# Designing a minibinder against Paenibacillus DinB

A lone tryptophan beside a cluster of histidines marked the site on the target, the damage-inducible protein DinB from Paenibacillus. The starting design was a 64-residue minibinder with three helices.

Target sequence: MATDSQLQEREKAALLSGYAEQQYDYHVWANGKVFAGLEALPEELSFEQIQSIFPSVADALNHIYMMDEMWLVIMKGGGYEEARKVVTDLYAQGRGDSLDELRKRFALAEEKYRAFFAEGEGAAAETAPSHPQFGRLETHVYALVQHVVNHGTYHRGNISAMLRQLGHPGTPTDYIGFLFERGLR

Starting binder sequence: DDDDEDDEEKLVIIELAEDALRYLDDFDFIPALPAPDEDDDSELNERIRELWEEAMEEYMERRR

Here is the predicted structure of the unmutated complex.
């Protein structure tokens, strides 16, 4: 039987995991907004080479995808060596040659994340990934989900800047916009 | 056969490390770089070591 203190910790983790899943919902929504915005433009624009943090918008999108996949490996208990192998293999595949291909990659990643959230403790689980330089981090999966969401948000800001270099406004992906859309439904 | 695939993987790692040096602001990129094999004396692994050390030094410098 669990103690009262253990029950309180389980309740806290369940609440935080629910909030992390809402943050992940935002991540998916924001990625979808970016794809919709790009699909309203000539497709070659997303692959146009520019002098920026990434060589093209498509490269920035593929980077978000690769890191989402890497963090899922870690969330599932894989070590950093397994995660690095996944990133290396994904990098070797290249960024892809169409927005449709990139969209399918993001959709597959989402399916994997949703399946993971539904298994066992999901995002409430305790985890302790060990980084070769920074050591062991004792945390919960929901904190790593927050990192995935923050990382995606950071690079969507880069994509907005890149679109302005290409002569186009960025796609609105503010979290508050997500909340308003969700609340109006 | 194994040597050819090993060299192909090392070339991918080199390109990834060179990209990491270009994108030093991304925390995930630097820590995700494969560490060089300490027992591998090949020229490609030595290049990986050089890039890895440069990336880690620059990353740590920026975080000071």
């Amino acid at each position: 039987m669990a103690t009262d203190s253990q029950l309180q910790e389980r309740e806290k983790a369940a609440l935080l995991s629910g909030y992390a899943e809402q943050q992940y919902d935002y991540h998916v929504w924001a990625n979808g907004k970016v794809f919709a915005g790009l699909e309203a433009l000539p497709e070659e624009l997303s692959f146009e080479q520019i002098q920026s943090i990434f060589p093209s918008v498509a490269d920035a999108l593929n980077h978000i995808y690769m890191m989402d996949e890497m963090w899922l490996v870690i969330m599932k208990g894989g070590g950093y060596e397994e995660a690095r192998k996944v990133v290396t293999d994904l990098y070797a595949q290249g960024r892809g040659d169409s927005l449709d291909e990139l969209r399918k990659r993001f959709a597959l990643a989402e399916e994997k994340y949703r399946a993971f959230f539904a298994e066992g403790e999901g995002a409430a689980a305790e985890t302790a990934p060990s980084h070769p330089q920074f050591g062991r981090l004792e945390t919960h999966v929901y904190a790593l989900v927050q990192h995935v969401v923050n990382h995606g948000t950071y690079h969507r800001g880069n994509i907005s800047a890149m679109l302005r270099q290409l002569g186009h406004p960025g796609t609105p992906t503010d979290y508050i916009g997500f909340l308003f859309e969700r609340g109006l439904r | 056969d194994d040597d050819d695939e090993d060299d192909e993987e090392k070339l991918v790692i080199i390109e990834l490390a060179e990209d990491a040096l270009r994108y030093l602001d991304d925390f995930d990129f630097i820590p995700a770089l494969p560490a060089p094999d300490e027992d591998d004396d090949s020229e490609l692994n030595e290049r990986i070591r050089e890039l890895w050390e440069e990336a880690m030094e620059e990353y740590m410098e920026r975080r000071r």

All structures and changes in binding were computed, not measured. Each trial made substitutions in the parent, meaning the best binder up to that point.

## The binder's loops and central helix

Trial 1 changed binder Tyr23 to Phe and Asp26 to Gln. Tyr23 had touched target Ile53 and Phe54, hydrogen-bonding to the Ile53 backbone, while Asp26 had hydrogen-bonded to target His63, His151 and His155. Predicted affinity fell. The variant could not be placed reliably, so the loss of those bonds was only a plausible cause.

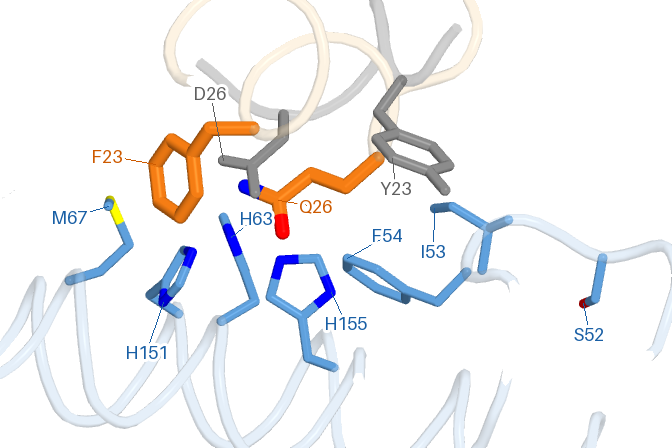
Tyr23 to Phe and Asp26 to Gln, overlaid on the parent's pose, with old side chains gray, new ones orange, and target residues including Ile53, His63 and His151 blue. The close-ups each come from a single predicted structure, whose polar contacts are dashed; the text counts only contacts that most of the models share.

Trial 2 changed Leu16 to Val and Leu33 to Trp. Leu16 had rested against target Val87 and Tyr91, whereas Leu33 had no lasting contact. The pair was computed to be unfavorable. No dependable pose emerged to explain why, although valine's shorter reach and lower helix propensity may have contributed.

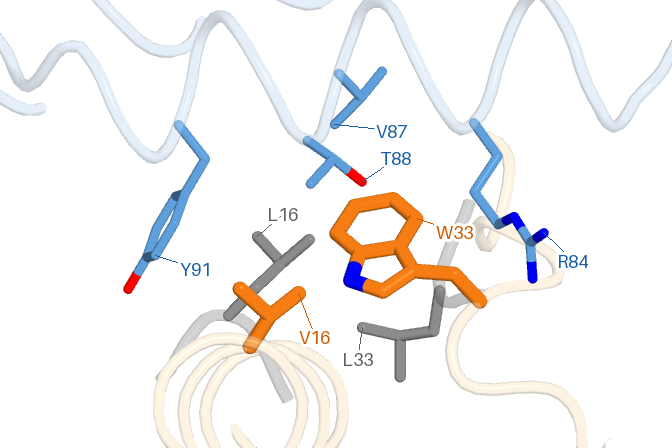
Leu16 to Val and Leu33 to Trp, with target Arg84, Val87, Thr88 and Tyr91.

Trial 3 changed Leu24 to Ala and Pro31 to Trp. Leu24 had made no consistent contact, and Pro31, in the central helix, had touched target His131. Predicted affinity rose sharply, and this variant became the parent. Trp31 lay against target Met70, Ile74, Tyr80 and His131, with a backbone hydrogen bond to His131. Binder Glu15 also gained a salt bridge to target Arg95, and binder Ala35 a backbone hydrogen bond to target Tyr80. The indole probably filled a hydrophobic pocket beyond proline's reach. Ala24 stayed out of contact, but its effect was not tested separately.

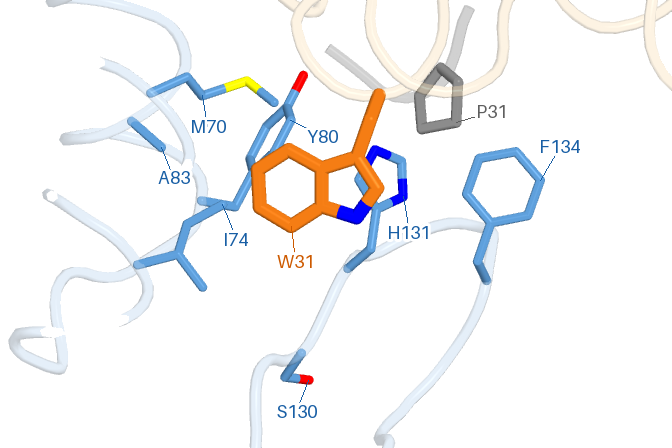
Pro31 to Trp, with target Met70, Ile74, Tyr80 and His131.

Trial 4 changed Phe29 to Pro and Ala32 to Leu. Phe29 had contacted target His63 and Met67, and Ala32 target Val87. Predicted affinity decreased greatly. Pro29 kept only His63, while Leu32 reached target Met67, Met70 and Val87. Proline may have strained the central helix, or leucine may have crowded a space suited to alanine.

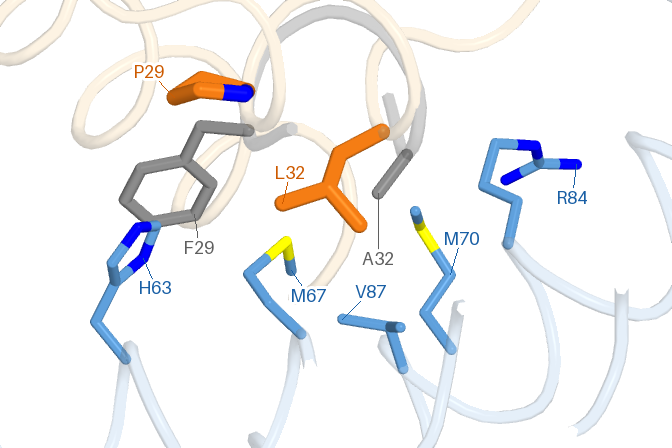
Phe29 to Pro and Ala32 to Leu, with target His63, Met67, Met70 and Val87.

## Around target Trp71 and Tyr91

Trial 5 changed Tyr23 to Glu and Asp28 to Ala. Tyr23 had lain along target Ile53, Phe54 and Pro55. Asp28 had nestled among target Met67, Trp71, His147 and His151, hydrogen-bonding to Trp71 and His147. The substitutions were expected to reduce affinity substantially. Glu23 touched only Ile53, and Ala28 kept Met67 and Trp71 without hydrogen bonds. Lost polar pairing and lost aromatic packing could each have mattered.

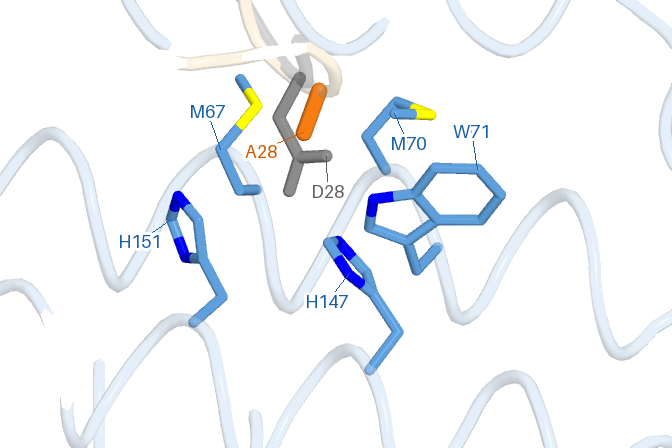
Asp28 to Ala, with target Met67, Trp71, His147 and His151.

Trial 6 changed Asp19 to Ala and Trp31 to Phe. Asp19 had touched and hydrogen-bonded to target Tyr91, and Trp31 had sat among target Met70, Ile74, Tyr80 and His131. Predicted affinity was about the same, so the parent stayed. Ala19 lost steady contact, while Phe31 traded Tyr80 for target Trp71 and kept the backbone bond to His131. A smaller aromatic ring apparently sufficed, and the bond to Tyr91 seemed dispensable.

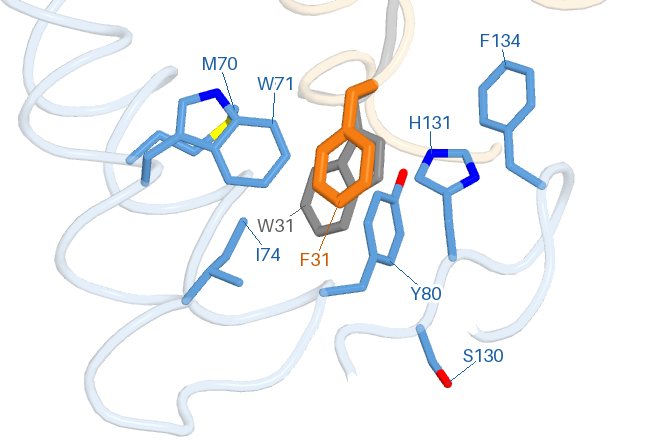
Trp31 to Phe, with target Met70, Trp71, Ile74 and His131.

Trial 7 changed Asp19 to Trp and Trp31 to Tyr, again replacing the partners of target Tyr91 and the Met70 pocket. Predicted affinity held level, and neither substitution was kept. Trp19 met target Phe54, Pro55 and Asp59, and Tyr31 sat much as phenylalanine had. Binder Asp26 lost its bond to target His151. The pocket appeared to accept a range of aromatic rings.

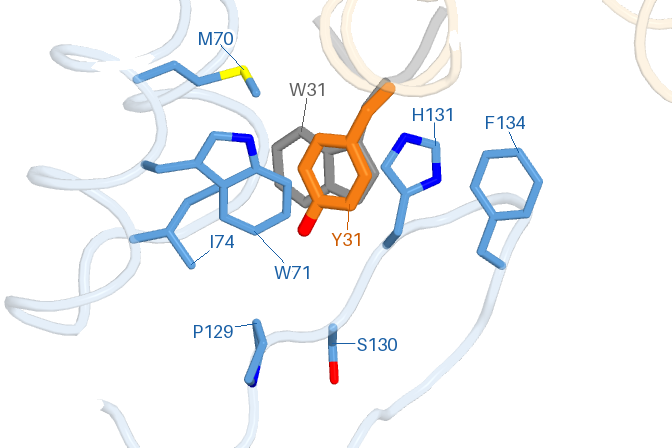
Trp31 to Tyr, with target Met70, Trp71, Ile74 and His131.

Trial 8 changed Asp28 to Thr and Trp52 to Phe. Asp28 had hydrogen-bonded to target Trp71 and His147, while Trp52, in the third helix, had grazed target Tyr80 and Gln133. Predicted affinity decreased. Thr28 still bonded to His147 but lost the Trp71 bond and contact with target His151, and Phe52 leaned on Gln133. The salt bridge to target Arg95 also disappeared. A hydroxyl may have only partly replaced the carboxylate, though Phe52 could have shared the cost.

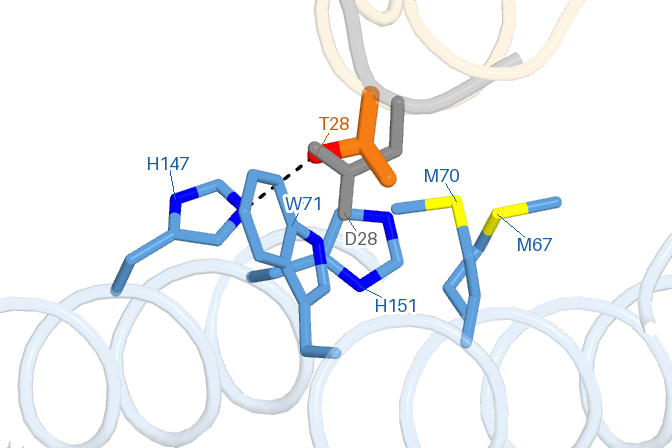
Asp28 to Thr, with target Met67, Trp71, His147 and His151.

Trial 9 changed Leu16 to Ala and Ala32 to Leu. Both original residues had touched target Val87, and Leu16 also target Tyr91. The combination was computed to be strongly unfavorable. Its pose was too uncertain to show contacts, but a gap at position 16, crowding at position 32, or both could have been responsible.

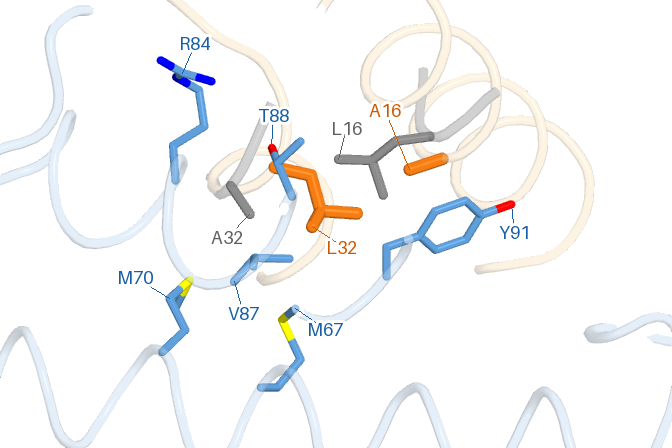
Leu16 to Ala and Ala32 to Leu, with target Met67, Met70, Val87 and Tyr91.

Trial 10 changed Asp19 to Tyr and Phe29 to Leu. Asp19 had bonded to target Tyr91, and Phe29 had covered target His63 and Met67. There was little change in predicted affinity, and the parent was retained. Tyr19 spanned target Phe54, Pro55 and Tyr91, while Leu29 kept only His63. Neither position seemed to require its original side chain.

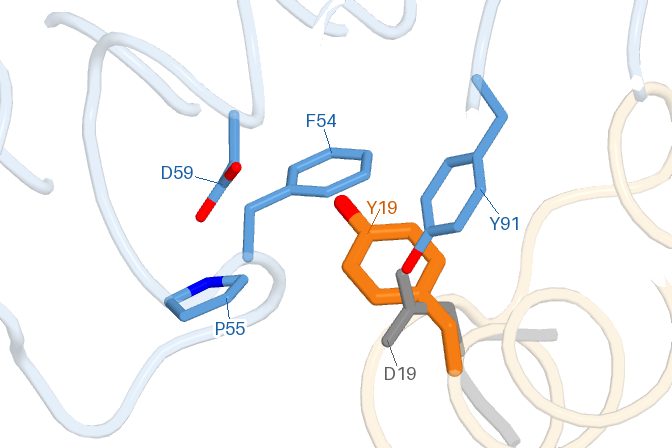
Asp19 to Tyr, with target Phe54, Pro55, Asp59 and Tyr91.

## The target's histidines and the helix bearing Thr88

Trial 11 changed Glu9 to Trp and Asp26 to Gln. Glu9 had only brushed target Arg84 and Lys85, whereas Asp26 had bonded to target His63, His151 and His155. Predicted affinity fell steeply. Trp9 lay on target Thr88 and Asp89. Gln26 bonded to target Tyr154 and merely touched His155, and the salt bridge to target Arg95 was lost. As in trial 1, a longer, neutral amide may have suited the histidines poorly, but neither trial isolated it.

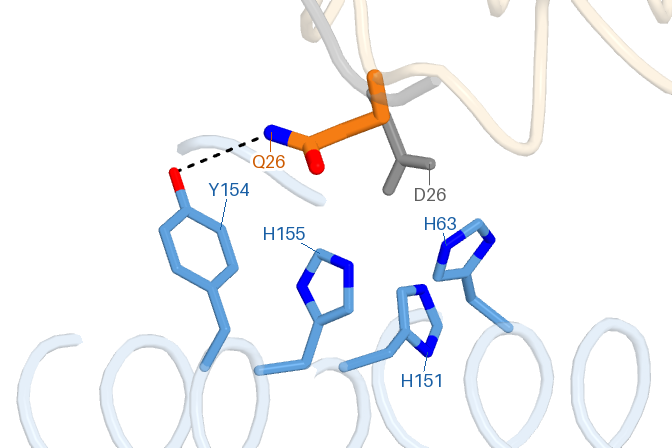
Asp26 to Gln, with target His63, His151, Tyr154 and His155.

Trial 12 changed Val12 to Thr and Pro34 to Ala. Val12 had touched target Ala92, and Pro34, in a loop, target Arg84. The pair was expected to enhance affinity, and both substitutions were carried into the new parent. Thr12 added target Thr88, and Ala34 stayed on Arg84. Binder Trp31 gained target Trp71 and binder Trp52 gained target Pro132, although the salt bridge to target Arg95 was lost. A more flexible loop may have let the binder settle, or threonine may have better suited a partly polar surface.

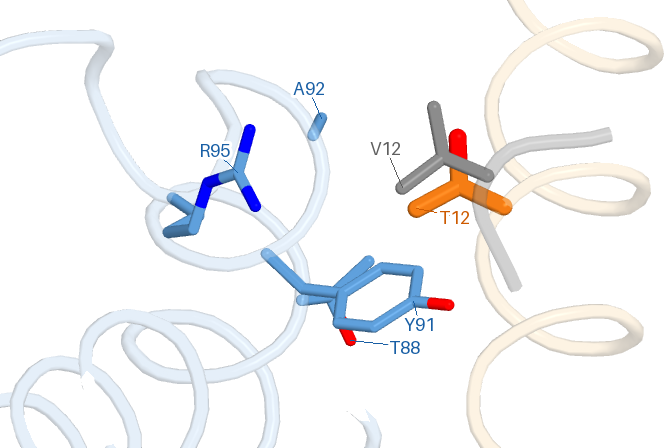
Val12 to Thr, with target Thr88, Tyr91, Ala92 and Arg95.

Trial 13 changed Asp1 to Gly and Phe29 to Ala. Asp1 had no stable partner, and Phe29 had rested on target His63 and Met67. Predicted affinity was essentially unchanged, leaving the parent in place. Gly1 remained free, Ala29 only skimmed those residues, and binder Leu16 picked up target Thr88. The ring at position 29 evidently contributed little.

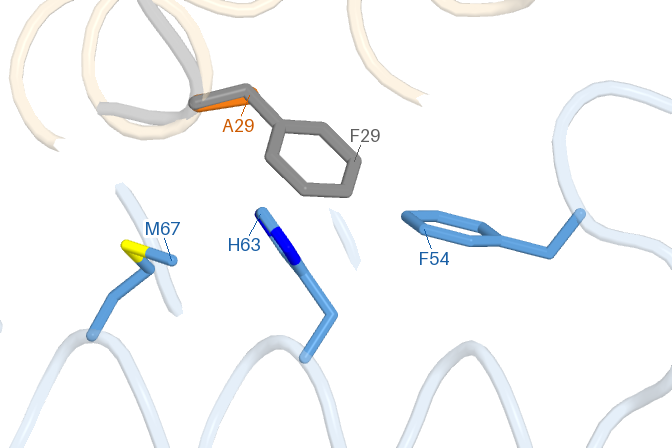
Phe29 to Ala, with target Phe54, His63 and Met67.

## The binder's first and central helices and the adjoining loop

Trial 14 changed Leu16 to Phe and Trp31 to Thr. Leu16 had contacted target Val87 and Tyr91, while Trp31 had lain between target Met70, Trp71 and Ile74 and the Pro129 to His131 loop. A large decrease in predicted affinity followed. Phe16 added target Met67. Thr31 touched target Met70, Tyr80 and His131 and hydrogen-bonded to His131, but no longer reached Trp71 or Ile74. An underfilled pocket was a likely cause, given the tolerance for aromatic rings there, though Phe16 could not be excluded.

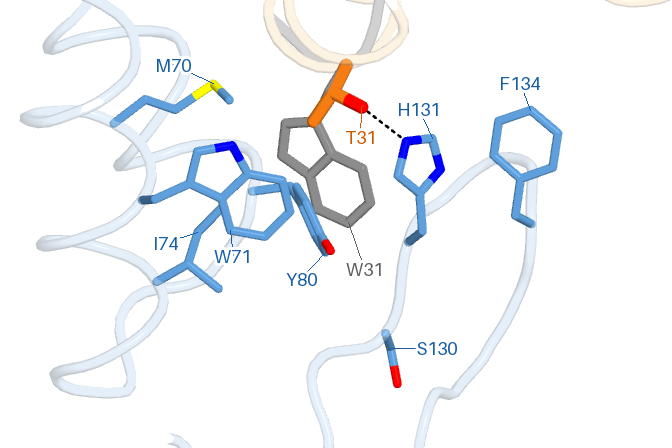
Trp31 to Thr, with target Met70, Trp71, Ile74, Tyr80 and His131.

Trial 15 changed Ile13 to Leu and Phe29 to Val. Ile13 had lightly touched target Arg84 and Thr88, and Phe29 had lain against target His63 and Met67. The result was computed to be highly unfavorable. Leu13 settled on Thr88, and Val29 made only glancing contact, as the tolerated alanine had. The contacts did not explain so large an effect. Valine's branching may have disturbed the helix, or Leu13 may have been responsible.

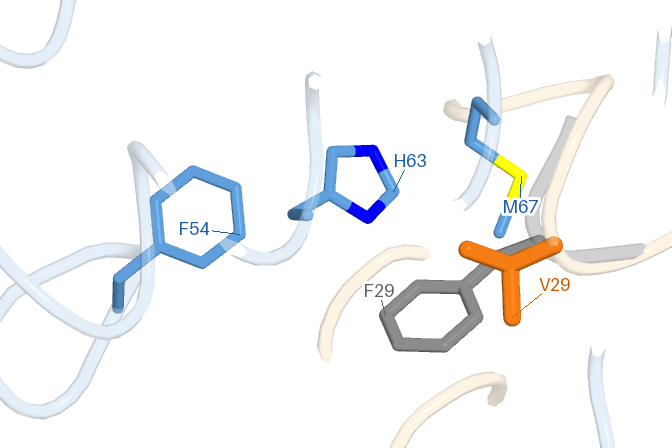
Phe29 to Val, with target Phe54, His63 and Met67.

Trial 16 changed Phe29 to Ala, beside target His63 and Met67, and Ala34 to Pro, beside target Arg84. Predicted affinity fell. Ala29 again made scant contact and Pro34 kept Arg84, while binder Thr12 shifted from target Ala92 to Arg95 and binder Trp52 left target Pro132. Because Ala29 had been tolerated in trial 13, the restored proline was the likelier cause, perhaps by stiffening the loop.

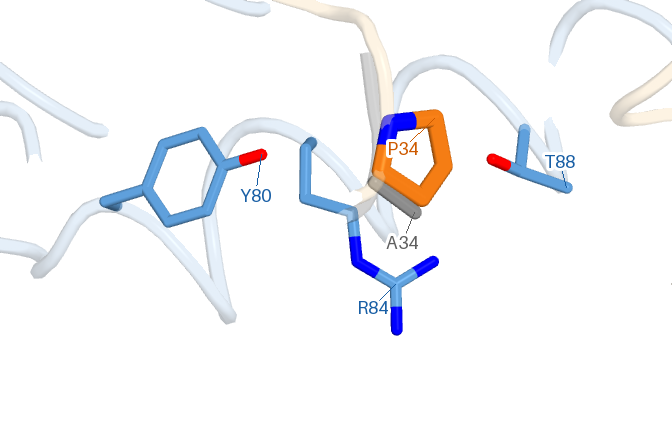
Ala34 to Pro, with target Tyr80, Arg84 and Thr88.

Trial 17 changed Leu16 to Pro and Arg63 to Tyr. Leu16 had sat on target Val87 and Tyr91, and Arg63, in the third helix, had scarcely reached target Phe134. These substitutions were expected to reduce affinity severely. No trustworthy pose was found. Proline lacks a backbone amide hydrogen and probably disrupted the first helix, although it was not tested alone.

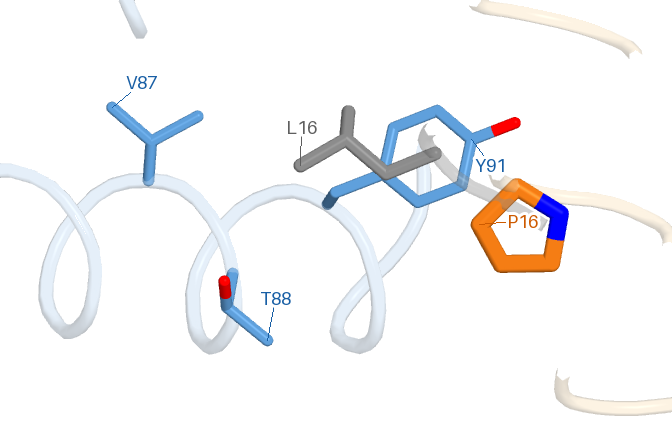
Leu16 to Pro, with target Val87, Thr88 and Tyr91.

Trial 18 changed Glu9 to Phe and Glu15 to Phe. In this parent, Glu9 had formed salt bridges with target Arg84 and Lys85, and Glu15 had leaned on target Tyr91. Predicted affinity decreased markedly. Phe9 moved to target Thr88, while Phe15 stayed on Tyr91 and added a backbone hydrogen bond to it. The rings probably failed to make up for the lost charge pairing.

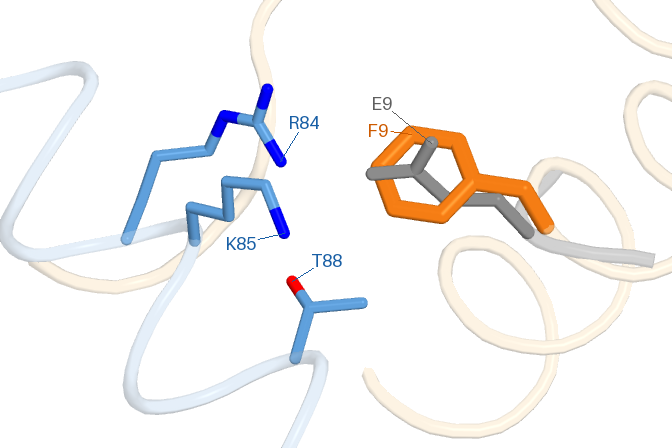
Glu9 to Phe, with target Arg84, Lys85 and Thr88.

## The whole interface

The best design came from trial 12 and carried Val12 to Thr, Leu24 to Ala, Pro31 to Trp and Pro34 to Ala. Its predicted affinity was far above the starting design's, and its interface was modelled with confidence.

Final binder sequence: DDDDEDDEEKLTIIELAEDALRYADDFDFIWALAAPDEDDDSELNERIRELWEEAMEEYMERRR

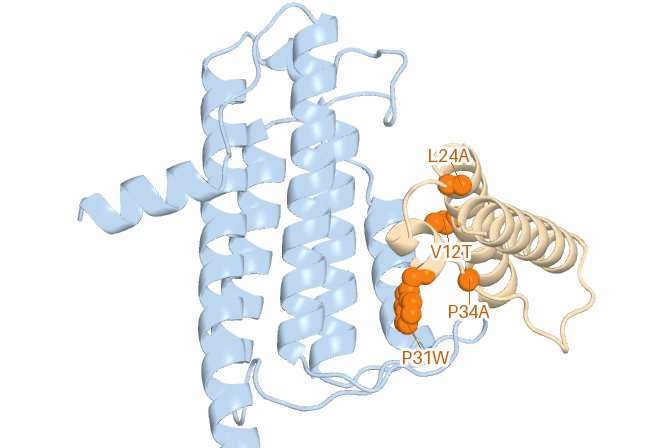
The final complex, with the target pale blue, the binder pale orange, and side chains that differ from the start as orange spheres.

The predictions favored an aromatic ring at binder position 31, whether Trp, Phe or Tyr, between target Met70, Ile74 and His131. They also favored short carboxylates, with binder Asp26 facing target His63 and His151, and binder Asp28 facing target Trp71 and His147. Along the first helix, they favored Leu16 against target Val87 and Tyr91, and Glu9 near target Arg84 and Lys85. The best binder also combined Thr12 with Ala34, and kept tyrosine at 23 and a small residue at 32.

Binder position 19 accepted small or aromatic side chains, and position 29 accepted Leu or Ala. The predictions argued against variants with proline at 16, 29 or 34, valine at 29, threonine at 31, leucine at 32, an aromatic ring at 9, or replacements for Leu16, Asp26 or Asp28. Since substitutions were always made in pairs, each single-position preference remained an inference.